Client: My target is a PRC-barrel domain containing protein from Halosimplex: MLDDPNWQEYLGVRVRDRGKPVGTVVDFDADRAAFYLEPSPEIDENTWDGLGWGDRADYDRNWEDVDYDRWRDGESDLPVDYDEWPCTLPNARLEESEDGEELRLVSAT

The starting design is an antibody Fv: VH: QVQLVQSGAEVKKPGASVKVSCKAFGETFTRYFIHWVRQAPGQGLEWVGWILPVIGRTNYAQKFQGRVTMTRDTSISTAYMELSRLRSDDTAVYYCARQFVAYNALIIWGQGTMVTVSS VL: DIQMTQSPSSVSASVGDRVTIACRASESVEYYLNWYQQRPGKAPQLLIYAIKRLQSGVPSRFSGSGSGTDFTLTINSLQPEDFATYYCQQGDSNPWTFGGGTKLEIK

Backbone model:
């Protein structure tokens, strides 16, 4: 479905790419057609780099601790400001697994 | 500061229903899963299910399927859990809790609602 | 359903002791393994999430470790406020399940 208004049905659902962990859906930006993910702690470097999320060390330094503190303390509904968050899946196609417990990344731009 | 405040204690007879409320304060209610977890006196924690308030989607533990209904009223930032056909072994403290979405942890808990089912 | 087995069910210890609590899952739960502390008469509180990440405000004497199915909560140098019941919880699959709890008592 090209104009799926149901992105909220994916909220909190984990995403895998070819069986590898990617992250969990936390938001969607309709202007960018992009899913926003909290990255998996188990994500490997090849998956990270293949998604174009930039330098993992910059993410770890700038976002992981700060965004979690703000989010945990209730200062933000989202772990991230849209303009600054690197962990996105623009124009992604996501398919539900057979058991409906996770999403598989089929394609992303 | 985010808080979850639950409705007061309930005493019910077997066969009745109970509806417990969980009001969220301090930020947006609709994007966070609300879980219900119960604890019988002197016992451990038992997961009942969750609701995603933005769309009303629910998931119930099989043990409660058919007896539990979780709903919400987004205009007052309140989630509800209704348990029907009560039995004495439903006597427990019922907690609501907010999910930490990325890690499936329960980060913020309500104070609990004691539900006592007795003849 | 994924069964979570905690051991021991109770432990007596003194202030200053080191205590370890084990949690075993019947299937892999990846990183969806969380620990809660519950003081008598209070709601549980998140202590550790994603196996080893400390919740905000949790003292560094608490730590988590493990992988896959076998996990450990460690408390170094017990303090009086640490005497409580501890639960592990998996969030890998529905239904979410908790361990049976470990009651930590003052010796």
């Amino acid at each position: 479905m090209l104009d799926d208004p149901n992105w909220q049905e994916y909220l909190g659902v984990r995403v895998r790419d070819r069986g590898k962990p990617v992250g969990t859906v936390v938001d969607f930006d309709a202007d960018r057609a992009a899913f926003y993910l909290e990255p998996s702690p188990e994500i490997d470097e090849n998956t990270w780099d293949g998604l174009g999320w930039g330098d993992r060390a910059d993410y770890d330094r700038n976002w992981e601790d700060v965004d979690y503190d703000r989010w945990r303390d209730g200062e933000s509904d989202l772990p991230v400001d849209y303009d600054e968050w690197p962990c996105t899946l623009p124009n992604a196609r996501l398919e539900e697994s057979e058991d409906g417990e996770e999403l598989r990344l089929v394609s992303a731009t | 500061q985010v808080q979850l405040v639950q409705s007061g204690a309930e005493v019910k007879k077997p066969g009745a229903s109970v509806k417990v409320s969980c009001k969220a304060f301090g930020e947006t209610f609709t994007r966070y899963f609300i879980h219900w977890v119960r604890q019988a006196p002197g016992q451990g924690l038992e997961w009942v299910g969750w609701i995603l308030p933005v769309i009303g989607r629910t998931n119930y533990a099989q043990k409660f399927q058919g007896r539990v209904t979780m709903t919400r009223d987004t205009s007052i930032s309140t989630a509800y859990m209704e348990l029907s056909r009560l039995r004495s072994d439903d006597t427990a403290v019922y907690y609501c809790a907010r999910q930490f979405v990325a890690y499936n942890a329960l980060i913020i808990w309500g104070q609990g609602t004691m539900v006592t089912v007795s003849s | 359903d994924i069964q979570m087995t905690q051991s021991p069910s109770s432990v007596s210890a003194s202030v200053g002791d080191r205590v370890t609590i084990a949690c075993r899952a019947s299937e892999s739960v990846e990183y969806y393994l969380n620990w809660y502390q519950q003081r008598p008469g209070k709601a549980p509180q998140l202590l550790i999430y994603a196996i080893k990440r400390l919740q905000s405000g949790v003292p560094s004497r608490f730590s988590g470790s493990g992988s896959g199915t076998d996990f450990t909560l460690t408390i170094n140098s017990l303090q009086p406020e640490d005497f409580a019941t501890y639960y592990c919880q998996q969030g890998d699959s529905n239904p979410w399940t908790f361990g049976g709890g470990t009651k930590l008592e003052i010796k």

How does it sit on the target?

Consultant: The structures and binding effects here all come from computation, not measurement. Numbering runs sequentially along each chain.

Heavy-chain F33, L52, V54, I55 and R57 cover the target's Q8, E9 and L11. Heavy-chain F100 rests against target W71 and R72, while heavy-chain A102 and Y103 meet target E38. Light-chain E30, Y32 and D92 gather around target R14, the two acids forming salt bridges and the tyrosine lying against it.

Client: Is the variant with heavy-chain Y32H and F100D an improvement or a regression?

Consultant: A large predicted regression. In the parent, meaning the best design so far, heavy-chain Y32 hydrogen-bonds to the backbone of target S76, and heavy-chain F100 contacts target W71 and R72. The variant has no reliable pose. Trading a phenyl ring for a carboxylate on this acidic target may be costly, but the two changes cannot be separated here. Neither is kept.

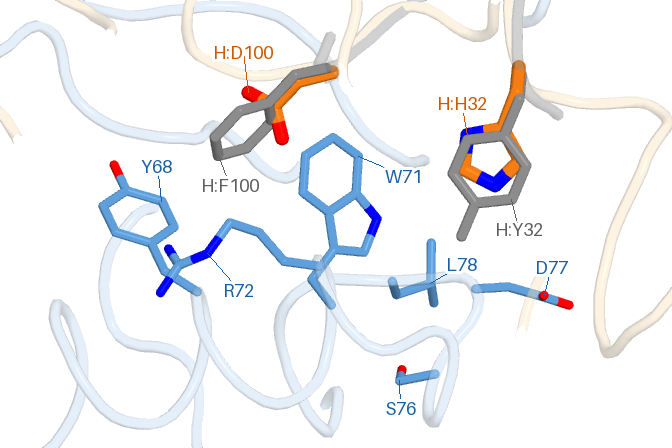
Heavy-chain Y32H and F100D laid onto the parent's pose near target W71, R72 and S76, with old side chains gray, new ones orange and target residues blue. Dashes in these pictures mark polar contacts in a single prediction; some don't hold up in repeat predictions, and the text doesn't count them.

Client: How does light-chain N94Y compare with the parent?

Consultant: It probably outperforms it, and is carried forward. The asparagine only grazes target E101, and the tyrosine makes no lasting contact, so local contacts don't explain the gain. The pose does shift: heavy-chain Y32 gains a hydrogen bond to target D73, heavy-chain F100 reaches target D67, and heavy-chain Y103 leaves target P41.

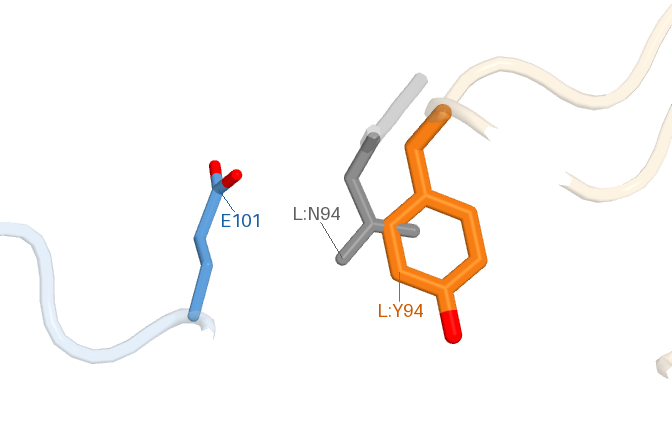
Light-chain N94Y, shown with target E101.

Client: Tell me if heavy-chain F33Y compromises binding.

Consultant: It is predicted to strengthen it, and the change stays. The ring still rests on target L11, and the tyrosine adds a hydrogen bond to that residue's backbone, a plausible source of the gain. Elsewhere, heavy-chain Y32 switches its hydrogen bond from target D73 to D69, and heavy-chain R57 eases away from target E9.

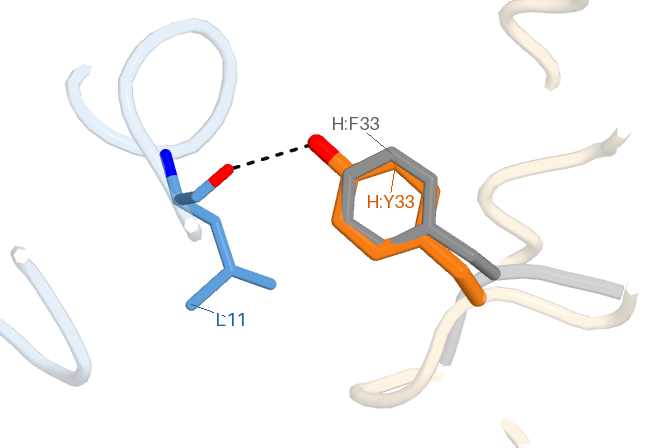
Heavy-chain F33Y, shown with target L11.

Client: Your verdict on heavy-chain R57D: tighter, looser or the same?

Consultant: Much looser, by prediction, so the parent stands. The arginine only brushes target E9 in this parent, and the variant cannot be placed with confidence. An aspartate would bring negative charge near that glutamate, so repulsion may add to the cost of losing the arginine.

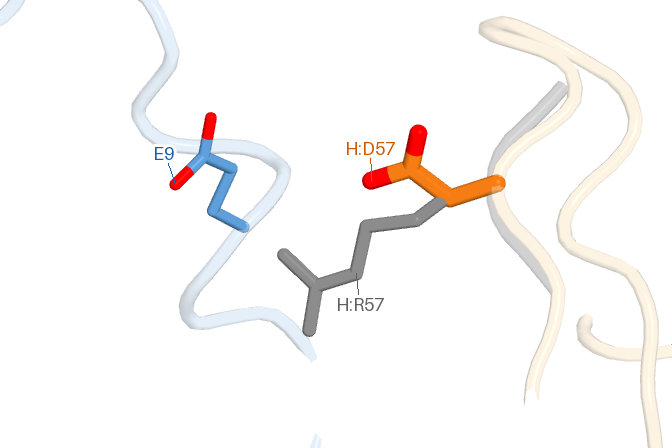
Heavy-chain R57D laid onto the parent's pose near target E9.

Client: Do heavy-chain Y32H and V101L together make an improvement or a regression?

Consultant: A predicted improvement, and both are carried forward. Heavy-chain V101 touches only target L11, whereas the longer leucine also reaches G12, V26 and D69. The histidine gives up the tyrosine's hydrogen bond and packing with target D69 and scarcely meets D73. The pose shifts, and light-chain Y94 settles against target E101.

Fuller packing by leucine is a reasonable explanation, though neither change is tested alone. Since heavy-chain H32 is acceptable here, suspicion for the earlier pair's loss leans toward F100D.

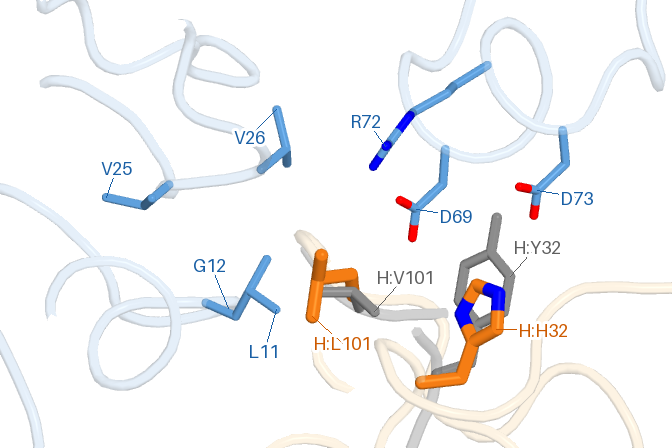
Heavy-chain V101L and Y32H, shown with target L11, G12, V26, D69 and D73.

Client: Evaluate light-chain Y32Q against the parent.

Consultant: It probably underperforms by a wide margin, and is dropped. The tyrosine lies against target R14, and with glutamine no dependable pose emerges. An aromatic ring offers arginine a broad, flat surface that a flexible amide presumably cannot replace.

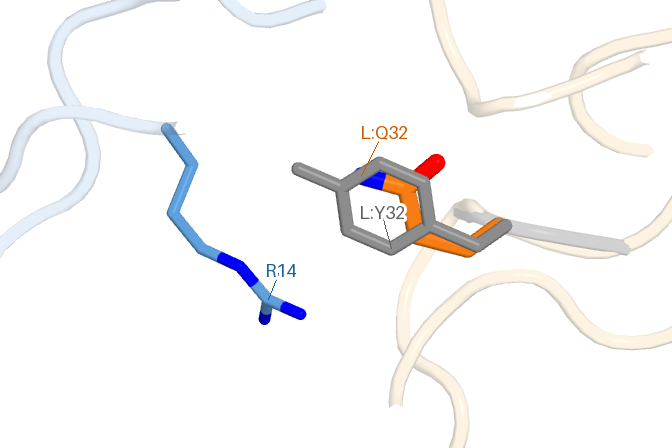
Light-chain Y32Q laid onto the parent's pose near target R14.

Client: Does light-chain Y32W compromise binding?

Consultant: No, predicted binding is intact, at about the parent's level. Tryptophan lies against target R14 as tyrosine does, which fits a need for an aromatic face. However, light-chain E30 loses its salt bridge to target R14, and light-chain Y94 loses contact with target E101. With no net gain, the tyrosine stays.

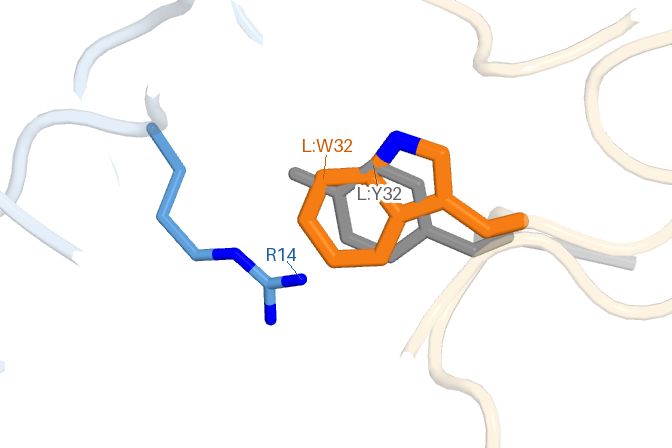
Light-chain Y32W, shown with target R14.

Client: Is binding tighter, looser or the same with light-chain Y94N?

Consultant: Tighter, as modelled, and this becomes the parent. The change restores the starting asparagine, which only skims target E101 where the tyrosine rests against it. The pose moves again, and heavy-chain R98 gains a salt bridge to target D69, which may account for the benefit. Each residue has now come out ahead once at this position, so the preference seems to depend on the rest of the design.

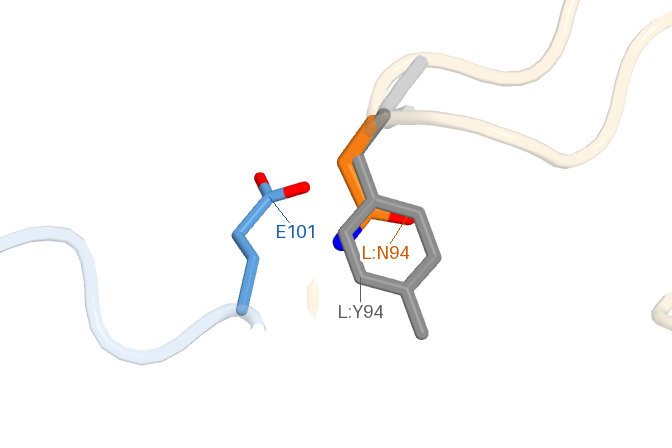
Light-chain Y94N, shown with target E101.

Client: Is light-chain Y32S an improvement or a regression?

Consultant: A severe regression in the predictions, so it is set aside. The variant has no trustworthy pose. Serine retains a hydroxyl but lacks the ring that meets target R14, again suggesting that the ring is what matters.

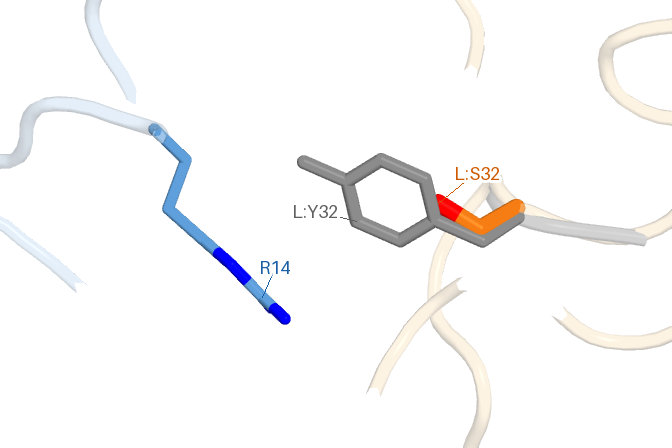
Light-chain Y32S laid onto the parent's pose near target R14.

Client: How does heavy-chain Y33S measure up to the parent?

Consultant: It probably falls far short, and the tyrosine is retained. That residue both covers target L11 and hydrogen-bonds to its backbone. The variant's placement is uncertain, but serine is likely too short for either job. Phenylalanine supplies the packing alone, while tyrosine also holds a hydroxyl within reach of the backbone.

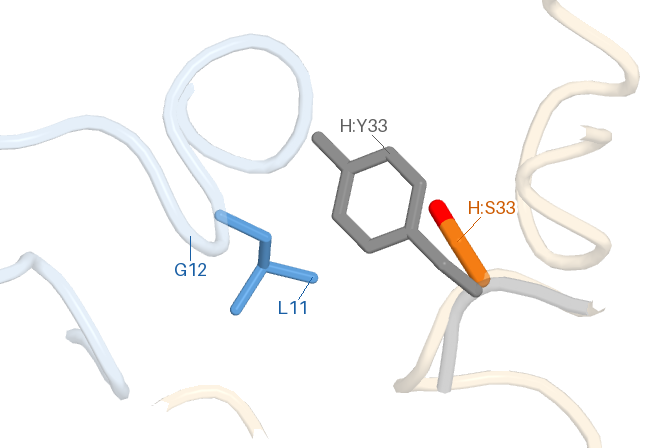
Heavy-chain Y33S laid onto the parent's pose near target L11 and G12.

Client: Tell me whether light-chain R53K harms binding.

Consultant: No, binding is expected to be about the same. The arginine makes only glancing contact with target P41 and E64, and the lysine only with P41. A swap that preserves charge at the rim of the interface seems to matter little. The parent is unchanged.

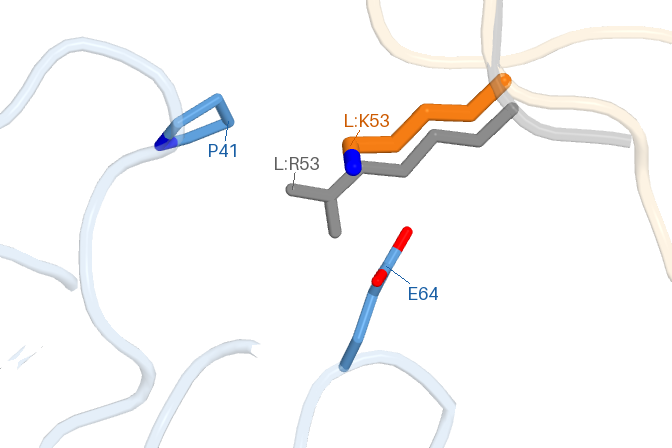
Light-chain R53K, shown with target P41 and E64.

Client: What is the verdict on heavy-chain R57S: tighter, looser or the same?

Consultant: Far looser, the predictions say, so the arginine remains. In this parent it engages target E9 closely, through packing, a salt bridge and a hydrogen bond to the glutamate's backbone. The serine variant finds no convincing pose. Since a neutral replacement fares badly as well as an acidic one, arginine's reach and positive charge appear valuable in themselves.

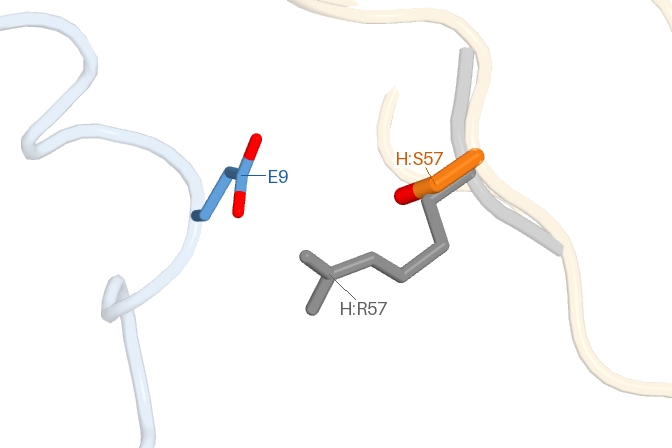
Heavy-chain R57S laid onto the parent's pose near target E9.

Client: Would light-chain S93Y be an improvement or a regression?

Consultant: A large computed regression, and it is not adopted. The serine hardly contacts target R14 and E101, and the variant cannot be positioned reliably, so the contacts leave the cause open. A bulky ring might disturb the loop that presents light-chain D92 to target R14.

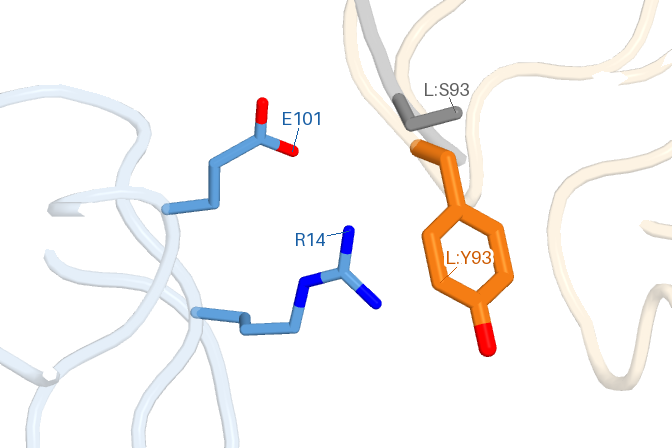
Light-chain S93Y laid onto the parent's pose near target R14 and E101.

Client: Evaluate light-chain Y32E and S93E together.

Consultant: The pair probably underperforms the parent badly, and neither change is kept. Light-chain E32 replaces the ring's packing with a salt bridge to target R14, while light-chain E93 loses even the serine's faint contacts. The pose shifts, and light-chain E30 is no longer close to the like-charged target E42.

The new bridge and relieved repulsion sound helpful, yet evidently fall short. Losing the ring would fit the other variants at light-chain position 32, but the second glutamate could also be responsible.

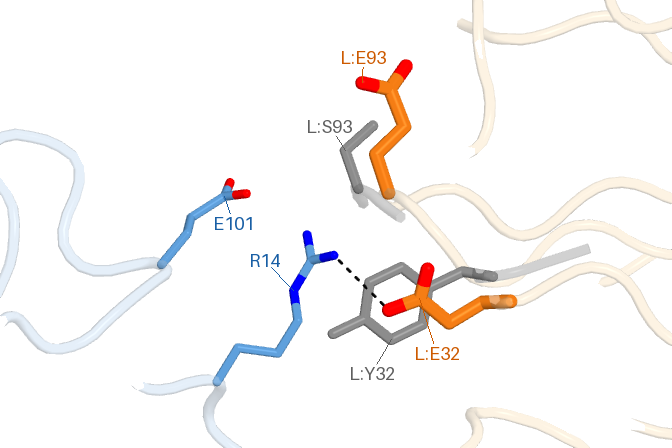
Light-chain Y32E and S93E, shown with target R14 and E101.

Client: Do heavy-chain R31S and L101I compromise binding?

Consultant: Yes, predicted binding is weaker, and the parent stays. Heavy-chain R31 hydrogen-bonds to the backbone of target V26 and forms a salt bridge with target D69, despite sitting near the target's positive R72. Serine merely grazes target L11. Isoleucine, which branches closer to the backbone than leucine, keeps target L11 and G12 but misses V26. Heavy-chain L52 gains contact with target L11. Both changes give up a hold on target V26, so either could contribute.

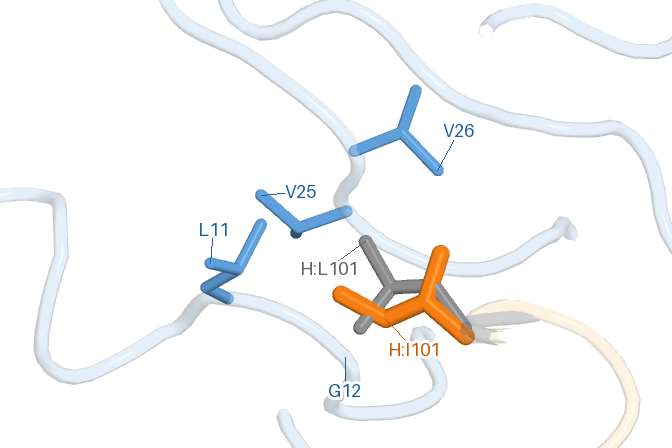
Heavy-chain L101I, shown with target L11, G12, V25 and V26.

Client: Which design is best overall?

Consultant: The one carrying heavy-chain Y32H, F33Y and V101L, with the light chain as it starts: VH: QVQLVQSGAEVKKPGASVKVSCKAFGETFTRHYIHWVRQAPGQGLEWVGWILPVIGRTNYAQKFQGRVTMTRDTSISTAYMELSRLRSDDTAVYYCARQFLAYNALIIWGQGTMVTVSS VL: DIQMTQSPSSVSASVGDRVTIACRASESVEYYLNWYQQRPGKAPQLLIYAIKRLQSGVPSRFSGSGSGTDFTLTINSLQPEDFATYYCQQGDSNPWTFGGGTKLEIK

It is predicted to bind far better than the starting design, and its interface is modelled with confidence.

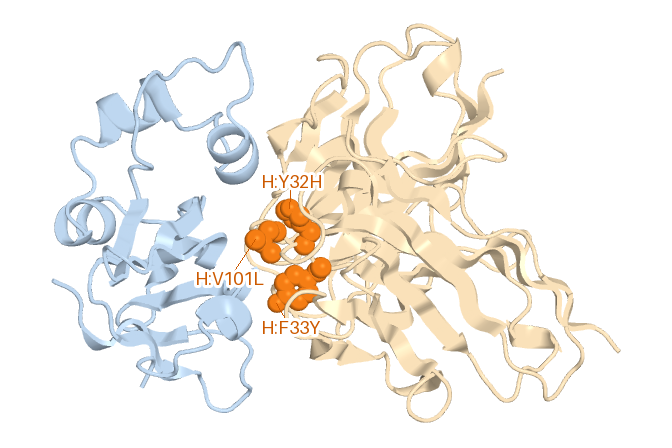
The whole final complex, with the target pale blue, the binder pale orange and side chains that differ from the start as orange spheres.

Client: What does this target want from a binder?

Consultant: The predictions favor close packing around target L11, G12 and V26, with tyrosine at heavy-chain 33 for its ring and hydrogen bond and, less certainly, leucine at heavy-chain 101. They also favor long, positive side chains facing the target's acids: heavy-chain R57 at target E9 and, on less direct evidence, heavy-chain R31 and R98 at target D69.

Target R14 is best served by an aromatic residue at light-chain 32, either tyrosine or tryptophan, flanked by the acidic light-chain E30 and D92. Heavy-chain F100, A102 and Y103 extend the modelled interface over target D67, T24 and E38.

Light-chain 53 tolerates lysine, and the preference at light-chain 94 depends on context. The predictions argue against small or polar replacements for the rings at heavy-chain 33 and light-chain 32, short or acidic residues at heavy-chain 57, a bulky ring at light-chain 93, and possibly an acid at heavy-chain 100.